User: What is the target?

Advisor: It is a DUF413 domain-containing protein, possibly just one domain of it.

User: Here are the sequences.

Target: MSEQDFVTGRTYFDNKFFPRGFRRSGEFTRKEAEILEKCGVALKALMTGEKQPETEAEKKFMAVVSGEVEAETPVERAWIKYMKYISQPRLAYVTAMSRPVDTDELVDYTDFDMD

Starting minibinder: SFRRYFERRERIVEERLEELDPEDRERKRNIVYAWQEDFYELMEELEEAEDRYDRREIREELRELLEDFDDVLENVERRVRRYRLERRLRRLLR

Where is the site?

Advisor: It centres on an arginine-rich target loop from Arg20 to Thr29, with Arg30, Lys81, Thr95 and Pro100 nearby. All structures and binding effects here are computed estimates that only experiments could confirm. Every swap is in the binder, and each variant is compared with the template, the best design so far.

User: Do arginine 59 to alanine, arginine 63 to lysine and leucine 66 to serine gain affinity?

Advisor: No, predicted affinity falls. Neither the start nor this helix 3 variant docks reliably, so contacts cannot explain it.

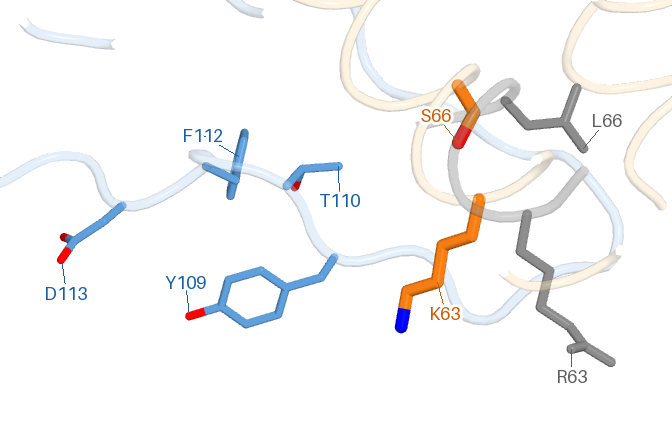
Arginine 63 to lysine and leucine 66 to serine near target Tyr109 and Phe112, with old side chains gray, new ones orange and target residues blue. Throughout, dashed lines are the polar contacts of just the one model drawn; the discussion ignores those that don't recur across predictions.

User: Would isoleucine 12 to glutamine, arginine 63 to histidine and leucine 65 to valine disrupt binding?

Advisor: Yes, modelled binding weakens. These swaps in helices 1 and 3 leave the placement uncertain.

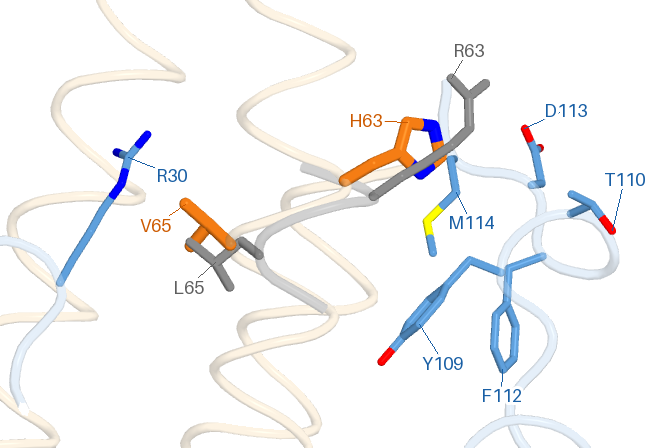
Arginine 63 to histidine and leucine 65 to valine, with target Arg30 and Tyr109.

User: What's the outcome of tyrosine 5 to lysine, arginine 9 to leucine and aspartate 70 to asparagine?

Advisor: A predicted reduction, again without a dependable interface to interpret. The start remains the template.

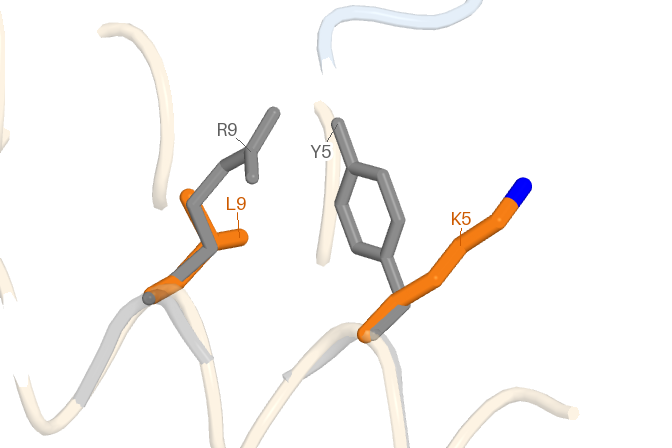
Tyrosine 5 to lysine and arginine 9 to leucine, with no target residue nearby.

User: Is complex formation favoured by phenylalanine 2 to methionine and aspartate 71 to glycine?

Advisor: Strongly favoured in the prediction, and this becomes the template. The binder now docks, with Met2 in helix 1 grazing target Asp115 and Gly71 in helix 3 grazing target Arg24. Losing a side chain at 71 may let the helix approach the loop, but neither swap is tested alone.

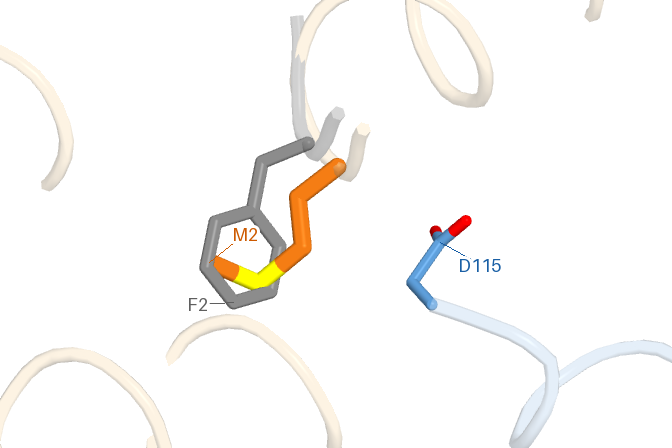
Phenylalanine 2 to methionine, with target Asp115.

User: I only have budget for variants that improve binding. Do isoleucine 31 to leucine and aspartate 38 to glutamate qualify?

Advisor: They don't; predicted binding drops sharply. In helix 2, Ile31 rests on target Glu27, whereas leucine spreads across target Gly26 to Thr29. Glu38 turns a faint touch on target Arg30 into a salt bridge. These added contacts don't explain the loss.

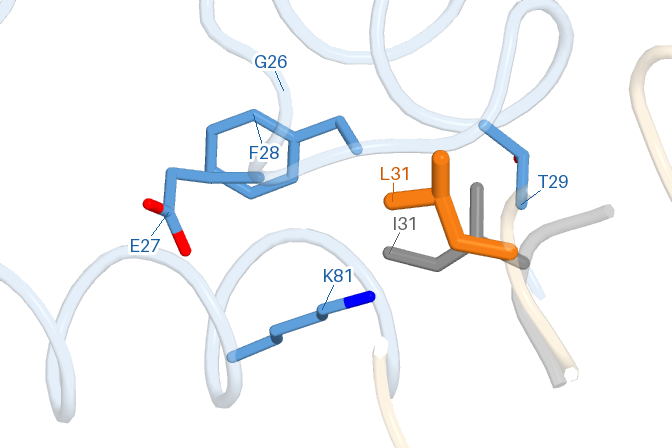
Isoleucine 31 to leucine, with target Gly26 to Thr29.

User: Do arginine 27 to glutamate and arginine 94 to glutamine raise affinity?

Advisor: Yes, computed affinity improves, and both carry forward. Oddly, position 27 in helix 2 trades a salt bridge with target Glu27 for a like-charge approach, while position 94 at the tail makes no lasting contact. Binder Tyr5 and Arg63 gain packing on target Val107, Tyr109 and Thr110. Less positive charge may suit this arginine-rich site.

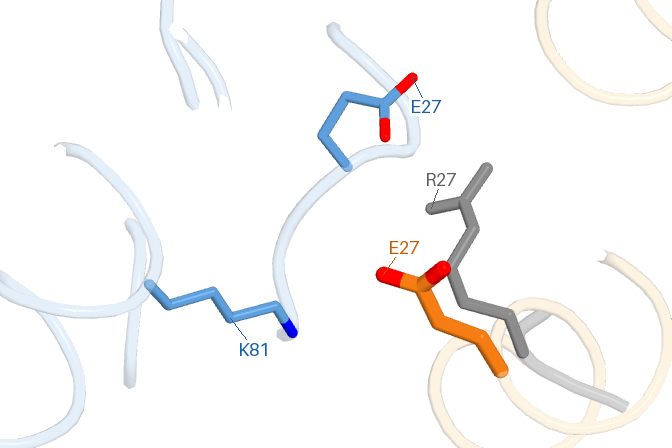
Arginine 27 to glutamate, with target Glu27 and Lys81.

User: Would leucine 66 to tyrosine and arginine 78 to glutamine disrupt binding?

Advisor: Yes, severely in the model. In helix 3, Leu66 packs against target Tyr109 and Phe112; tyrosine loses both, and the binder shifts. Gln78 removes a like-charge approach to target Arg20, but the lost hydrophobic packing may outweigh that relief.

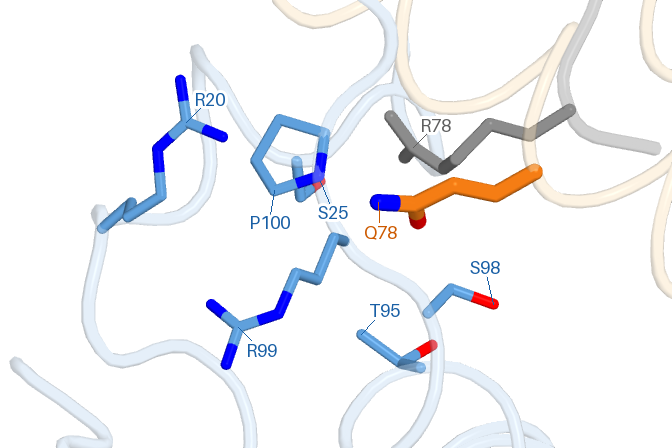
Arginine 78 to glutamine, with target Arg20 and Pro100.

User: What comes of glutamate 15 to arginine, asparagine 30 to tyrosine and glutamate 67 to isoleucine?

Advisor: A predicted improvement, giving a new template. Tyr30 in helix 2 reaches target Thr29, which asparagine did not, and binder Ile31 now packs there too. Ile67 stays against target Arg24 but gives up glutamate's salt bridge to it and contact with target Tyr109. Position 15 stays off the interface. Covering Thr29 plausibly helps, though the swaps aren't separated.

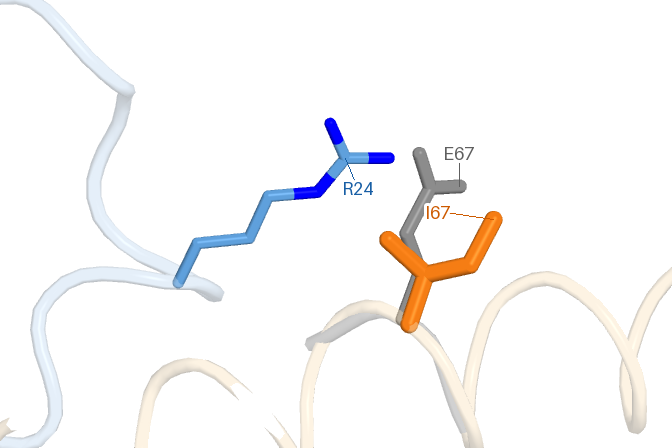
Glutamate 67 to isoleucine, with target Arg24.

User: Do arginine 15 to glutamine and isoleucine 31 to tyrosine favour or disfavour the complex?

Advisor: They heavily disfavour it, with no reliable docking predicted. Arg15 has no target contact to lose, but Ile31 sits against target Glu27, Phe28 and Thr29, where a bulky ring probably fits poorly.

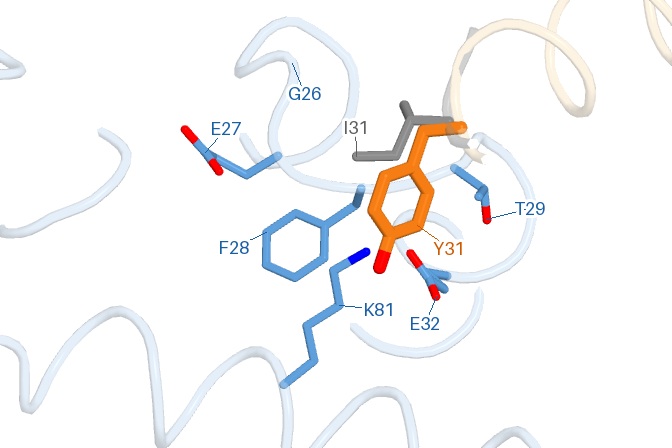
Isoleucine 31 to tyrosine, with target Glu27, Phe28 and Thr29.

User: Are lysine 28 to leucine and isoleucine 67 to tryptophan worth my budget?

Advisor: No; modelled binding is flat, so the template stays. Leucine forfeits Lys28's salt bridge with target Glu27 and hydrogen bond to the target Gly26 backbone. Trp67 adds a backbone hydrogen bond to target Arg24 and packing on target Tyr109. Gains and losses may cancel.

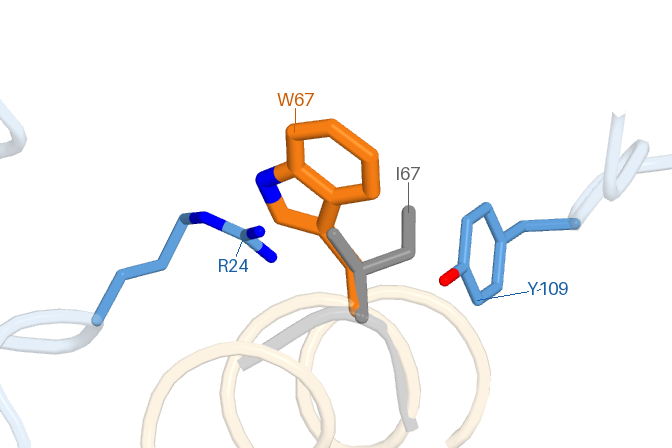
Isoleucine 67 to tryptophan, with target Arg24 and Tyr109.

User: Is there an affinity gain from valine 72 to phenylalanine, glutamate 74 to serine and arginine 84 to lysine?

Advisor: No, a large predicted loss. In helix 3, Ser74 drops the salt bridge to target Arg20, Phe72 meets target Gly26 as valine does, and position 84 stays clear. Binder Trp35 also loses its hold on target Arg23, Phe28 and Thr29, perhaps because the larger ring at 72 unsettles the loop.

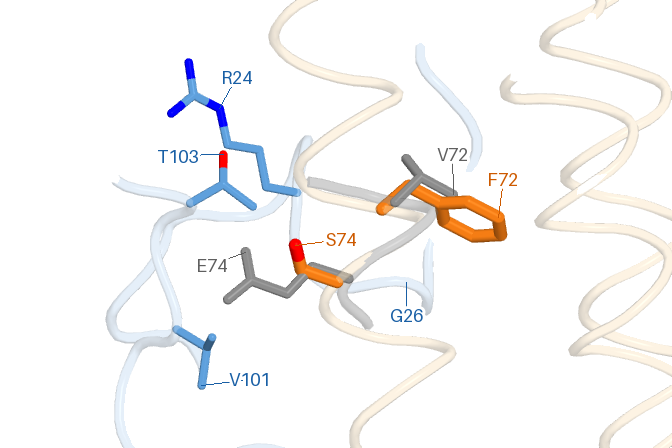
Valine 72 to phenylalanine and glutamate 74 to serine, with target Arg24, Gly26 and Val101.

User: Would aspartate 38 to asparagine and glutamate 64 to isoleucine disturb binding?

Advisor: No, predicted binding looks undisturbed. Asn38 lies against target Arg30 just as aspartate does, suggesting the charge is dispensable. Position 64 goes from no contact to brushing target Arg23.

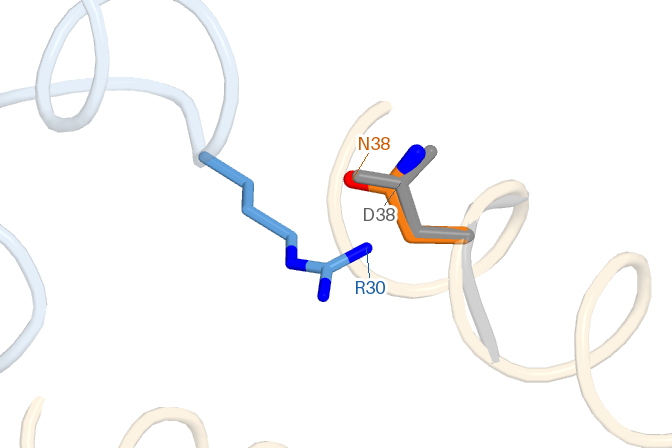
Aspartate 38 to asparagine, with target Arg30.

User: What's the outcome of aspartate 70 to asparagine and asparagine 75 to serine?

Advisor: A reduction in computed binding. Position 70 makes no lasting contact, but Asn75 in helix 3 hydrogen-bonds to target Glu27 and the target Ser25 backbone. The shorter serine keeps Glu27 but bonds to the target Gly26 backbone instead. The binder shifts and its Trp35 leaves target Arg23, so asparagine's reach may matter.

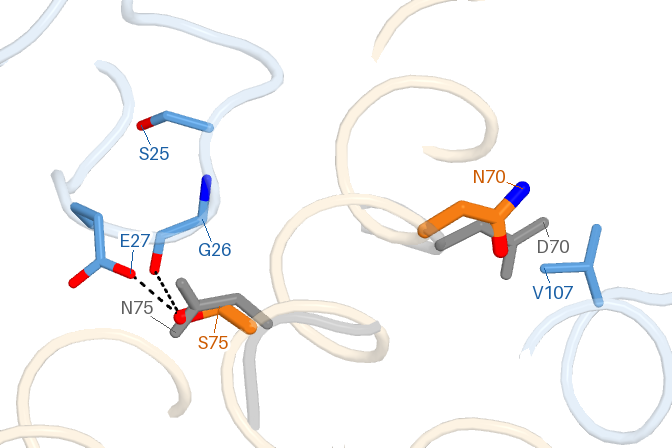
Asparagine 75 to serine and aspartate 70 to asparagine, with target Ser25, Gly26 and Glu27.

User: Is the complex favoured by isoleucine 31 to valine and asparagine 75 to serine?

Advisor: It is strongly disfavoured in the model. Ser75 again loses target Ser25, and Val31, one carbon shorter, only skims the loop that isoleucine packs against. The drop exceeds that of the previous serine variant, which points toward valine.

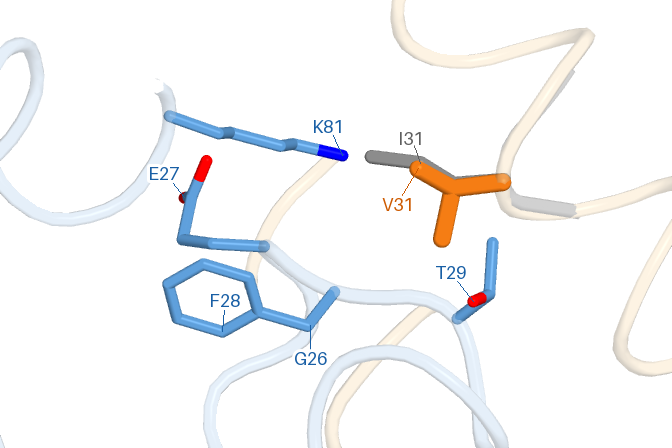
Isoleucine 31 to valine, with target Gly26 to Thr29.

User: Do isoleucine 12 to leucine and arginine 15 to alanine qualify for my budget?

Advisor: They don't; expected binding is level. Both helix 1 positions stay away from the target before and after.

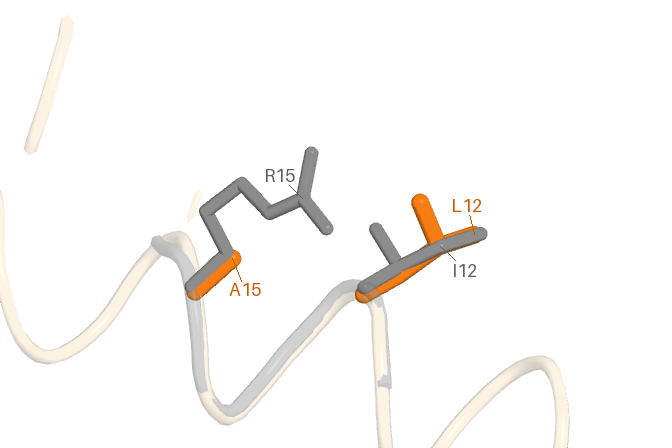
Arginine 15 to alanine and isoleucine 12 to leucine, with no target residue nearby.

User: Do aspartate 38 to lysine and glutamate 74 to leucine increase affinity?

Advisor: No, predicted affinity plunges and the docking becomes unreliable. Lysine puts positive charge where aspartate meets target Arg30, and leucine cannot keep the salt bridge to target Arg20. Either could be responsible.

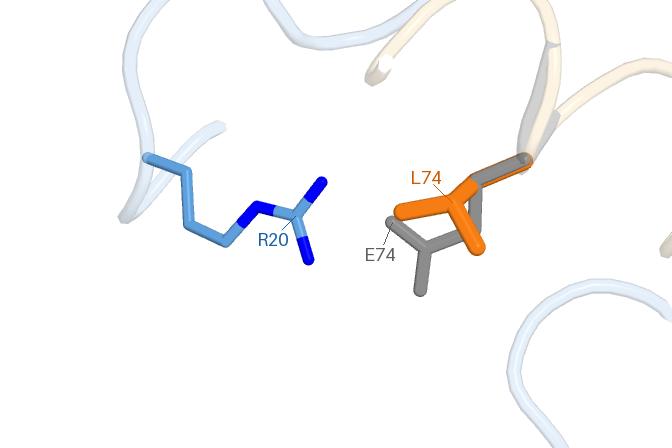
Glutamate 74 to leucine, with target Arg20.

User: Would glutamate 44 to arginine and glutamate 50 to arginine disrupt binding?

Advisor: No, modelled binding holds steady. These positions, in helix 2 and the following loop, don't engage the target, so any charge preference appears to depend on location.

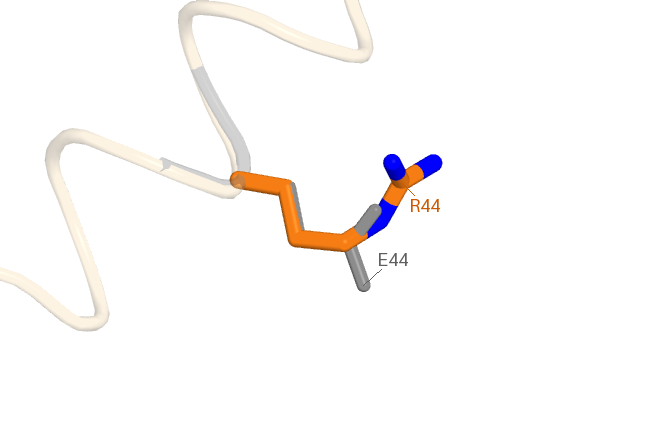
Glutamate 44 to arginine, with no target residue nearby.

User: What results from arginine 15 to methionine and glutamate 64 to tyrosine?

Advisor: No meaningful predicted shift. Neither position holds a target contact with the old or new side chain.

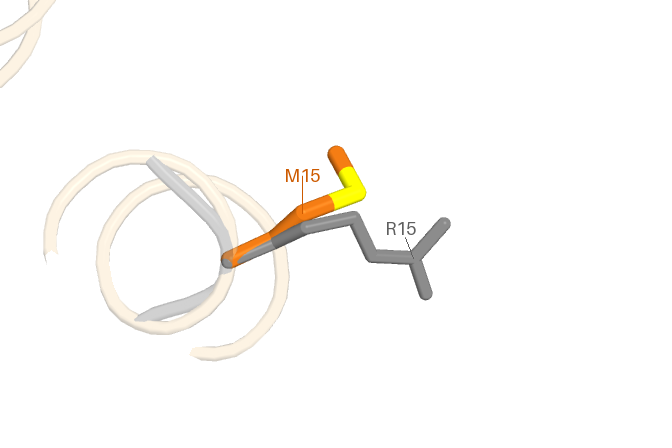
Arginine 15 to methionine, with no target residue nearby.

User: Is complex formation favoured by arginine 15 to glutamine and isoleucine 31 to glutamine?

Advisor: It is greatly disfavoured, with no stable placement predicted. Position 15 tolerates alanine and methionine, so the likelier cause is a polar amide replacing Ile31's hydrophobic packing on target Glu27 to Thr29.

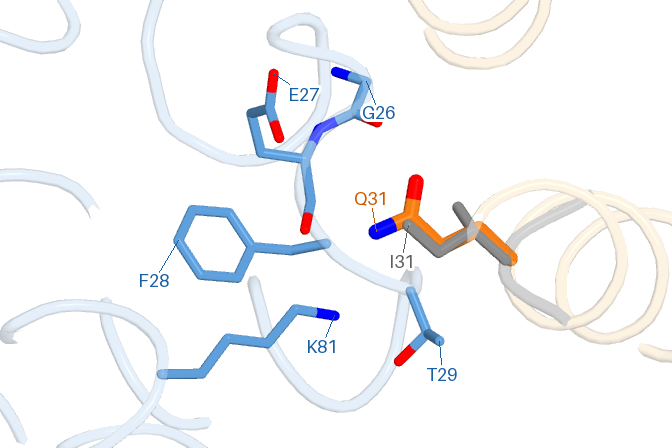
Isoleucine 31 to glutamine, with target Glu27, Phe28 and Thr29.

User: Which design is best overall?

Advisor: The eighth variant, carrying Met2, Arg15, Glu27, Tyr30, Ile67, Gly71 and Gln94. Its interface is confidently modelled, and its predicted binding far exceeds the start's.

Final sequence: SMRRYFERRERIVERRLEELDPEDREEKRYIVYAWQEDFYELMEELEEAEDRYDRREIREELRELLIDFDGVLENVERRVRRYRLERRLRRLLQ

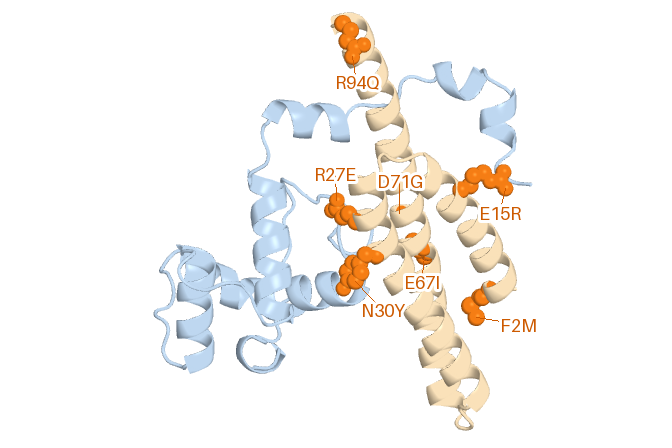
The final complex, with the target pale blue, the binder pale orange and changed side chains as orange spheres.

User: What does this target want from a binder?

Advisor: The predictions favour helices 2 and 3 gripping the target loop. Helix 2 supplies hydrophobic packing: Ile31 on target Glu27 to Thr29, Tyr30 on target Thr29, and Trp35 on target Arg23, Thr29 and Arg30. Position 31 seems to need isoleucine's shape, since every variant replacing it fares far worse, though always alongside another swap.

Helix 3 supplies polar partners: Asp68 for target Arg23 and Arg24, Glu74 for target Arg20, Arg79 for target Glu27, and Asn75 for the loop backbone. Small Gly71 and Val72 sit close to the loop, while position 67 accepts isoleucine or tryptophan.

The results from combined swaps argue against aromatic rings at 66 or 72, lysine at 38, removing the acid at 74 and shortening Asn75. Binder positions 12, 15, 44, 50 and 64 look tolerant, but offer no predicted gain.